# Editing a minibinder against a SmpA/OmlA lipoprotein

The surface this binder covers is made of strands and loops, with a helix at its edge, and mixes aromatic side chains with charged ones. It belongs to the lipoprotein SmpA/OmlA domain-containing protein of Luteolibacter pohnpeiensis. Every structure and change in binding here is computed, not measured.

The target, possibly one domain of the protein: MKNQSPTTPKDAASEVQPAVPKLTEAQRADIKLMWETVQMQGGSKRKASSDRAQEAAHRVFSSISLTGLTRVQVISLLGDPEKASDSLYNFPFYPAPKGELVYRFDTGSYGWQFNISFDQRGRVIKVKSLGIE

The starting 92-residue minibinder: MERLSEEQMRRLAEEARAWFLRRFGVELRLARMPFPGIVRLVLARRRDPNGNRVNVQVNEDGEVYVLYAVRGERKHLELDNPEAYRRWLASA

The predicted pose of the binder on its target:
Amino acid sequence: MKNQSPTTPKDAASEVQPAVPKLTEAQRADIKLMWETVQMQGGSKRKASSDRAQEAAHRVFSSISLTGLTRVQVISLLGDPEKASDSLYNFPFYPAPKGELVYRFDTGSYGWQFNISFDQRGRVIKVKSLGIE
Amino acid sequence: MERLSEEQMRRLAEEARAWFLRRFGVELRLARMPFPGIVRLVLARRRDPNGNRVNVQVNEDGEVYVLYAVRGERKHLELDNPEAYRRWLASA
Repeated sequence: MKNQSPTTPKDAASEVQPAVPKLTEAQRADIKLMWETVQMQGGSKRKASSDRAQEAAHRVFSSISLTGLTRVQVISLLGDPEKASDSLYNFPFYPAPKGELVYRFDTGSYGWQFNISFDQRGRVIKVKSLGIE
Repeated sequence: MERLSEEQMRRLAEEARAWFLRRFGVELRLARMPFPGIVRLVLARRRDPNGNRVNVQVNEDGEVYVLYAVRGERKHLELDNPEAYRRWLASA
């Protein structure tokens, strides 16, 4: 085993990290459901969010407090939005601001985008909800 | 600050109609929303053949998002309160 650093990053900064929220069964089910996709009519190569997936996403982002979580904690809790880039209408009408974490749920004719902003310490400070057309 | 009612949100969003009509000649409509707390104005024409898009969105906190791509002009405005929004409407 190599000589490891004696420093653990945890000891200086760990005095108060926001706890990852404990989720109810319904909230966990909604997180799974919000990633549901369906094949678009007309032979599209990409899939869209189902209507119920979009509704589940709205419940997730309105009921689960993300304030104070790190980017990694948000991804661990909700999933990695980079893997959602396979959605059919991942054509952002409004580009994602640099540094924000963005979840898009687009049914092909209607959808929502949830933008998560982080402060200089890497903690969630705001979640914005935007309709996509 | 008191949260805006649905009627107050609607009235605030509606102030953008004249601006978009004047600047681009486009009509807007109130979008159907599947959940409360947000009001949106969008292009009246559901499937615009020129690819134009408009979203004027007001929430209960009085934040206004003005997002559009019309005739090659693109904007993404986040206006923190009704006064900032009205100032933008008057100046643009």

Each mutant is made from and compared with the reference, the best design so far. Edited positions are always the binder's.

## 1. R11E and R74M

May I ask whether R11E with R74M loosens the binder's hold? No, the predicted hold is about the same. Neither position, in helix 1 or strand 5, touches the target steadily before or after, which may explain why their charges matter little. The reference stays.

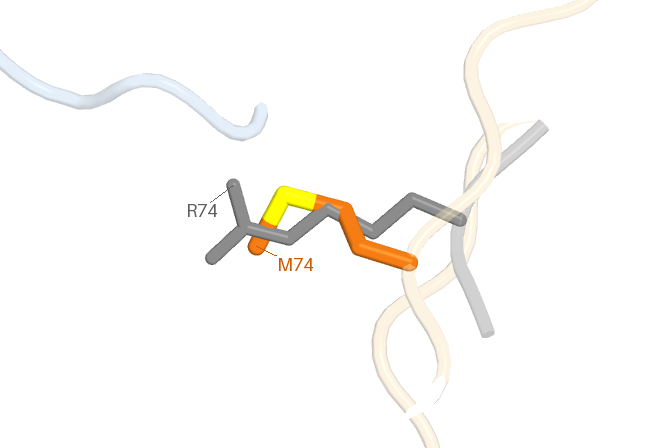
R74M, with no target residue near enough to draw; close-ups show old side chains gray, new ones orange and target residues blue. Dashes in these pictures mark polar contacts in a single prediction; the text follows the consensus of the predictions, so the two can differ.

## 2. Y65K and A69E

Do Y65K and A69E help or harm binding? They harm it badly in the prediction, leaving no reliable pose. In the reference, these strand 4 residues rest against target L130 and F93, respectively. Charges probably suit those nonpolar partners poorly.

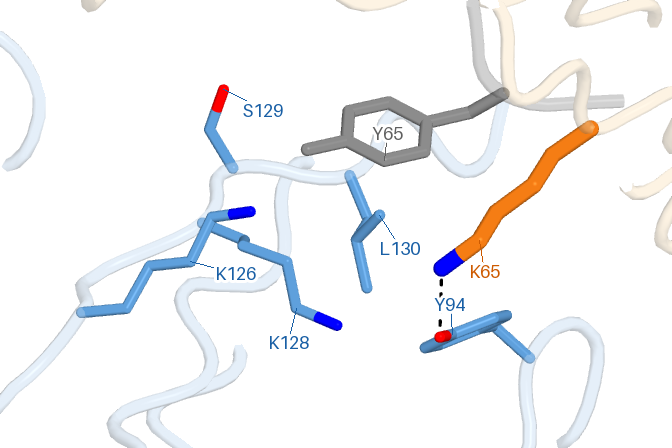
Y65K beside target Y94, K126, K128, S129 and L130.

## 3. N55F and A69G

Is N55F with A69G worth making? Probably not; predicted binding falls steeply and the placement becomes uncertain. N55, on strand 3, only grazes target Y94 and G131, and a ring may not fit there. Glycine removes the methyl group that meets target F93 and could loosen strand 4.

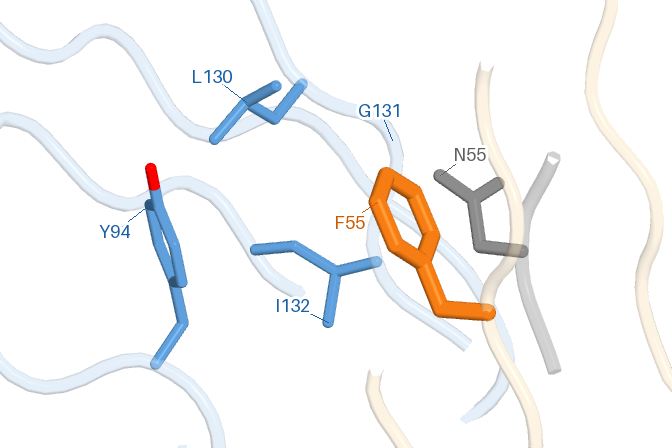
N55F among target Y94, L130, G131 and I132.

## 4. Q57Y and E78D

Do Q57Y and E78D reduce affinity? Yes, computed affinity drops sharply, and no convincing complex forms. Q57, on strand 3, lies against target W112 and L130 and hydrogen-bonds to the backbone of target S129 and G131, bonds that tyrosine is unlikely to reproduce. On strand 5, the shorter aspartate may strain E78's salt bridge to target K128.

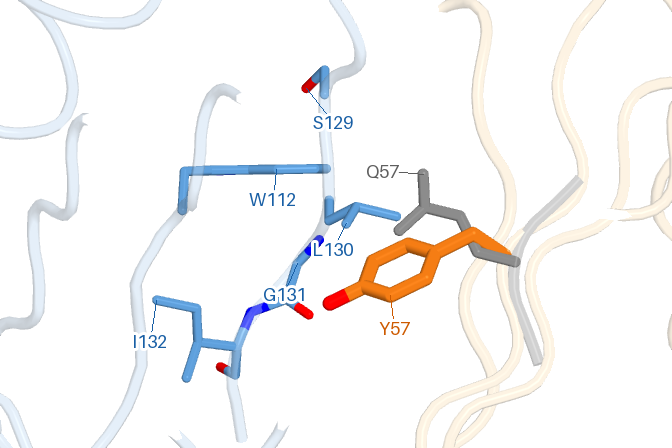
Q57Y, laid onto the reference pose, with target W112 and S129 through I132.

## 5. Y65E and L67Y

What do Y65E and L67Y do to binding? They greatly weaken it in the model, which finds no dependable pose. Position 65 again puts a charge beside target L130. L67, also on strand 4, nestles against target F93 and Y94, where tyrosine may be too bulky.

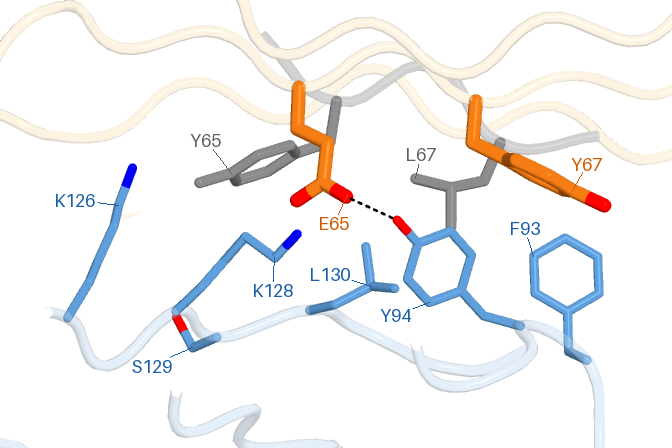
Y65E and L67Y near target F93, Y94, K126, K128 and L130.

## 6. F35Y and E78Q

Might F35Y with E78Q loosen the hold? Yes, the predicted hold is far weaker, with the binder's position unresolved. Loop residue F35 leans on target H58 and W112, where an added hydroxyl may be awkward. Glutamine at 78 gives up the charge that pairs with target K128. Either edit could be responsible.

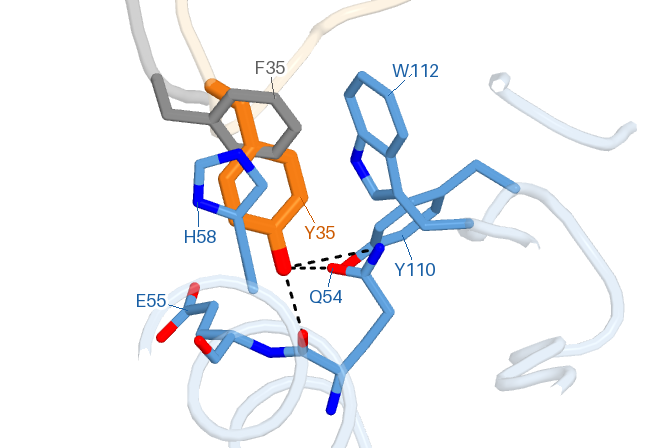
F35Y with target Q54, E55, H58, Y110 and W112.

## 7. L43F and Y68N

Plainly, do L43F and Y68N help or harm? The prediction is severe harm, without a trustworthy pose. L43, on strand 2, has no steady target partner, and Y68, on strand 4, just brushes target F93. The contacts don't explain this; the binder's own fold may suffer.

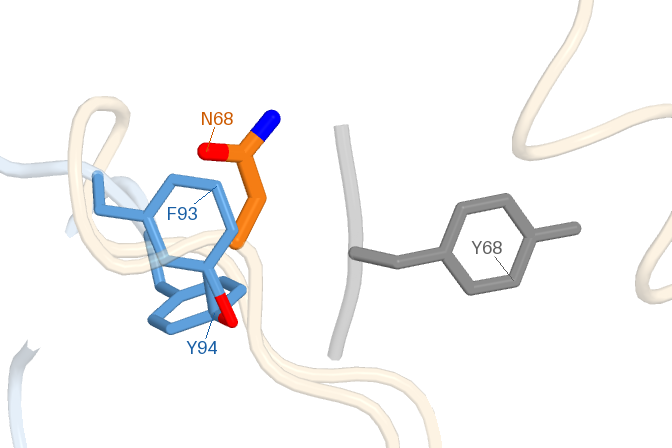
Y68N, overlaid on the reference pose, near target F93 and Y94.

## 8. A31H and R40Q

Are A31H and R40Q worth a try? Probably, yes: a large gain in binding is predicted. Loop residue 31, previously without a steady partner, now meets target E133. On strand 2, R40 lay against target G131, whereas Q40 only skims target G131, I132 and E133.

The pose shifts too. Binder R53 trades its hydrogen bond to target E133's backbone for a salt bridge with that residue, and binder N55 reaches target F93. Binder F35 exchanges target H58 for Y110, while binder M33 leaves target W112. Trimming the arginine may allow a better seating, though neither edit is tested alone. This mutant becomes the reference.

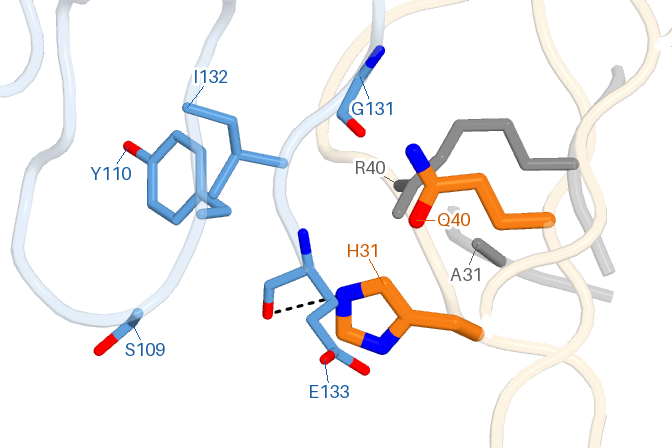
R40Q and A31H with target S109, Y110, G131, I132 and E133.

## 9. L30R and F35Q

Do L30R and F35Q lower affinity? No, predicted affinity rises. Position 30, on strand 1, has no steady contact either way. F35 rested on target Y110 and W112; Q35 keeps W112, lies against target G111, and hydrogen-bonds to that glycine's backbone and to target Q54. An amide can satisfy polar groups that a phenyl ring cannot, which may contribute.

Elsewhere, binder M33 replaces binder P34 against target Y110, binder P36 meets target H58, and binder N55 bonds to target G131's backbone. Both edits are carried forward.

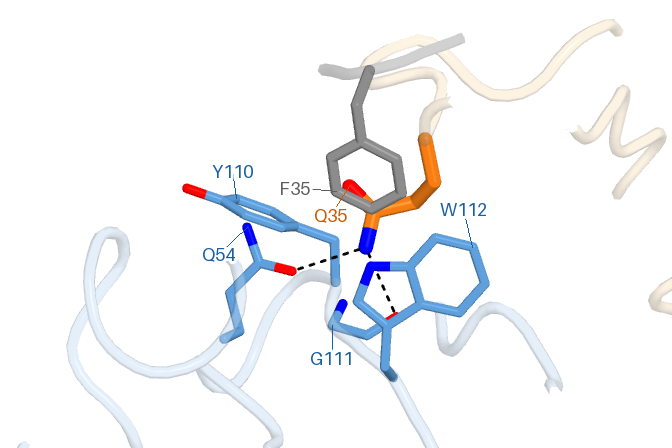
F35Q beside target Q54, Y110, G111 and W112.

## 10. M33P and R74M

How do M33P and R74M affect binding? They strengthen it in the prediction. Proline keeps methionine's contact with target Y110 and may stiffen the loop. R74, which by now hydrogen-bonds to target P92's backbone, gives way to nonpolar packing against that proline. R74M came with no gain in the first mutant, but the pose has since moved, so credit remains unassigned. Both edits join the reference.

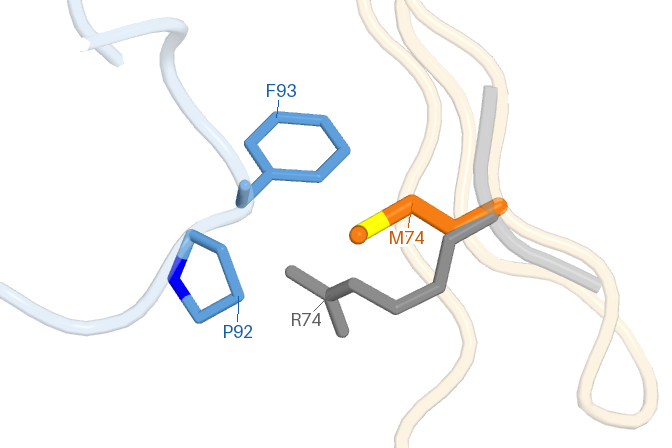
R74M next to target P92 and F93.

## 11. Q57R and H76R

Would Q57R with H76R weaken the hold? Yes, the modelled hold falls drastically and no clear pose emerges. Q57 touches target L130 and bonds to target G131's backbone. H76, on strand 5, bonds to the backbone of target P92 and F93 while resting against F93 and P95. Long, charged arginines probably cannot match these close fits.

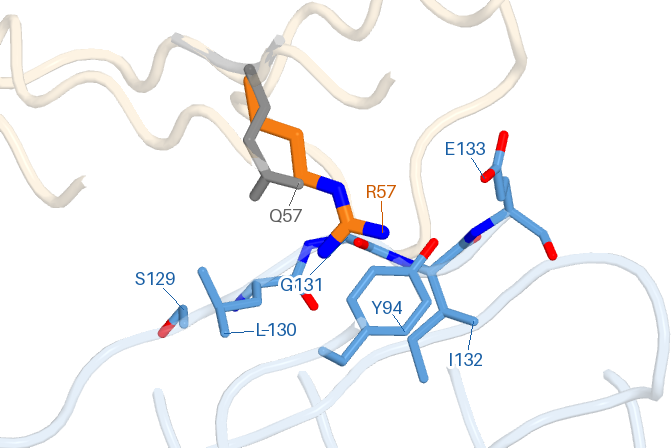
Q57R, placed on the reference pose, with target Y94 and S129 through E133.

## 12. Q35W and I38L

Do Q35W and I38L help or hurt? They hurt predicted binding. Tryptophan covers target Y110, G111 and W112 but loses glutamine's bond to G111's backbone, a plausible cost. On strand 2, leucine retains isoleucine's contact with target W112. Binder Q40 gains a bond to target G131's backbone, while binder P36 loses target H58.

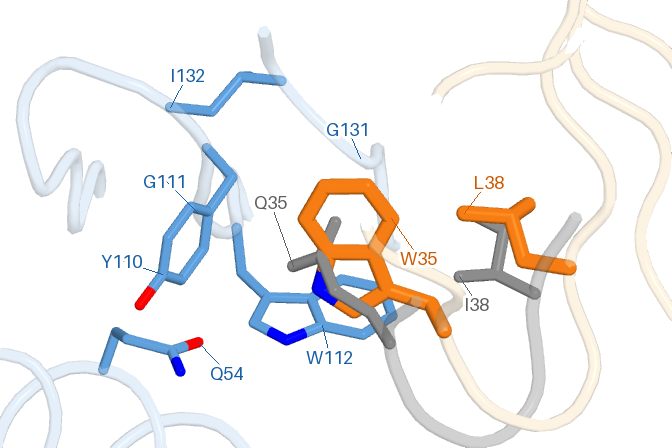
Q35W and I38L with target Q54, Y110, G111, W112, G131 and I132.

## 13. Q35P and L67F

Is there a case for Q35P with L67F? Probably not; binding is expected to fall a long way. Proline touches target H58 and W112 but gives up Y110 and the bond to G111. F67 keeps target F93 and P95 but swaps Y94 for L130, suggesting that a ring sits differently from leucine.

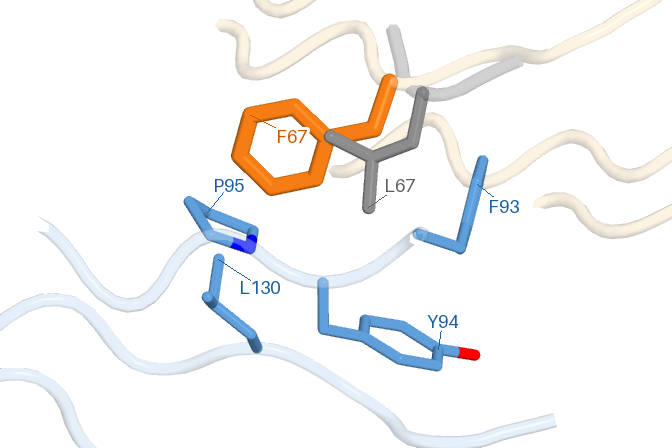
L67F among target F93, Y94, P95 and L130.

## 14. Q40L and L67V

Do Q40L and L67V cost affinity? Yes, computed affinity plunges, and the binder has no credible placement. Leucine puts a branched, nonpolar group where Q40 meets target G131. Valine may be too short to span target F93, Y94 and P95 as L67 does.

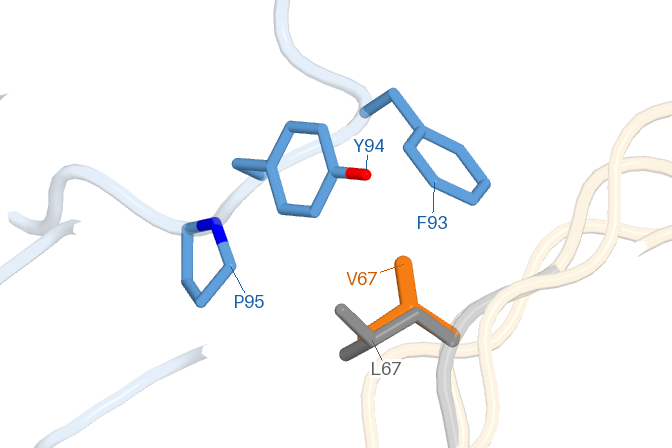
L67V, superimposed on the reference pose, with target F93, Y94 and P95.

## 15. H31M and Y68Q

What becomes of binding with H31M and Y68Q? Nothing notable; it is predicted to hold steady. Methionine keeps histidine's contact with target E133 and adds Y110, while position 68 still only brushes target F93. Neither original ring seems essential, and the reference is unchanged.

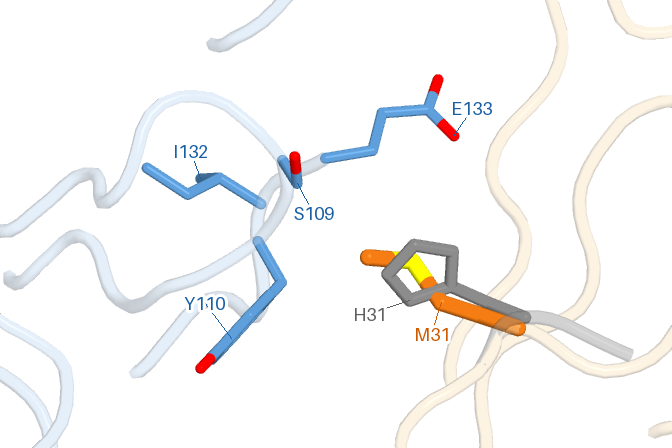
H31M near target S109, Y110, I132 and E133.

## 16. H31L and Q35F

Could H31L with Q35F reduce the hold? Yes, by a wide margin in the prediction. Leucine still touches target E133. The restored phenylalanine covers target Y110, G111 and W112 but cannot bond to G111's backbone. As with tryptophan, binder Q40's new bond to target G131's backbone apparently fails to compensate, though H31L may share the blame.

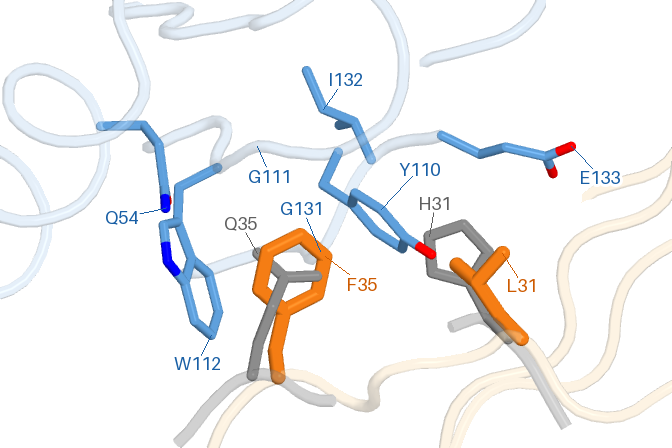
Q35F and H31L with target Q54, Y110, G111, W112, G131, I132 and E133.

## 17. R53L and E63D

Do R53L and E63D help or harm? They do great harm to predicted binding, and the pose is left in doubt. R53, on strand 3, lies against target F93 and forms a salt bridge with target E133, which leucine cannot do. On strand 4, aspartate keeps E63's charge but may fall short of target K126.

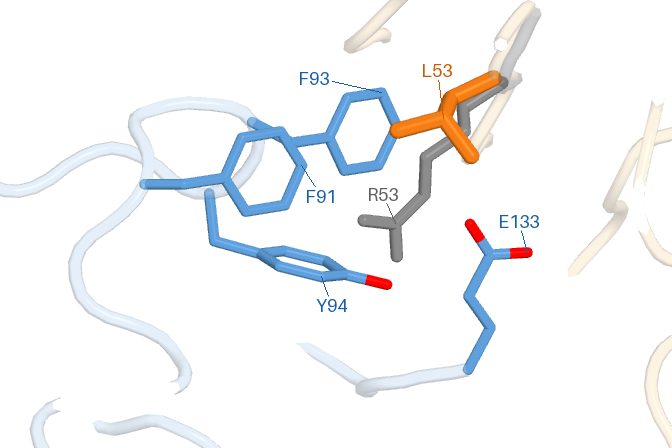
R53L, set onto the reference pose, with target F91, F93, Y94 and E133.

## What this target wants

The best design carries L30R, A31H, M33P, F35Q, R40Q and R74M. It is predicted to bind far better than the start, with a confidently modelled interface.

Its sequence: MERLSEEQMRRLAEEARAWFLRRFGVELRRHRPPQPGIVQLVLARRRDPNGNRVNVQVNEDGEVYVLYAVRGEMKHLELDNPEAYRRWLASA

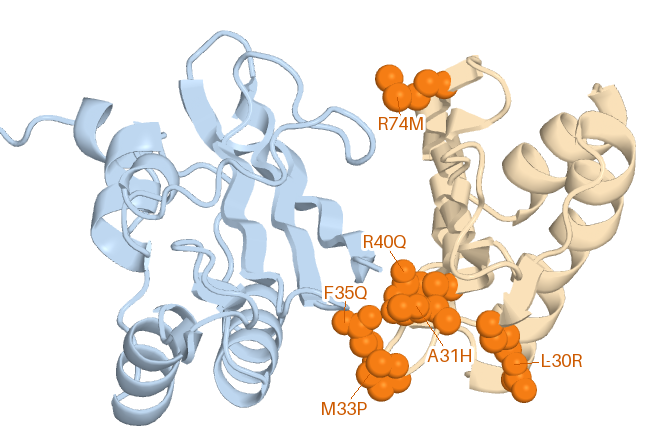
The final complex, with the target pale blue, the binder pale orange and the changed side chains as orange spheres.

Because edits come in pairs, preferences at single positions are inferences. The predictions favor nonpolar packing on the target's P92–P95 loop, from binder L67, A69 and M74, and on target L130, from binder Y65. Around target Y110 and W112, they favor binder P33, P36 and I38.

They also favor neutral hydrogen-bonding side chains facing the target's backbone: binder Q35 at G111, Q57 at G131, and H76 at P92 and F93. Binder Q40 and N55 add compact amides nearby, and position 31 accepts histidine or methionine beside target E133. Long charged side chains complete the interface, with binder R53 paired to target E133, and binder E63 and E78 to the target lysines K126 and K128.

The predictions argue against charges at binder positions 65 and 69, resizing L67, enlarging N55, Q57 or H76, putting an aromatic ring or proline at 35, and shortening or neutralizing the salt-bridge partners.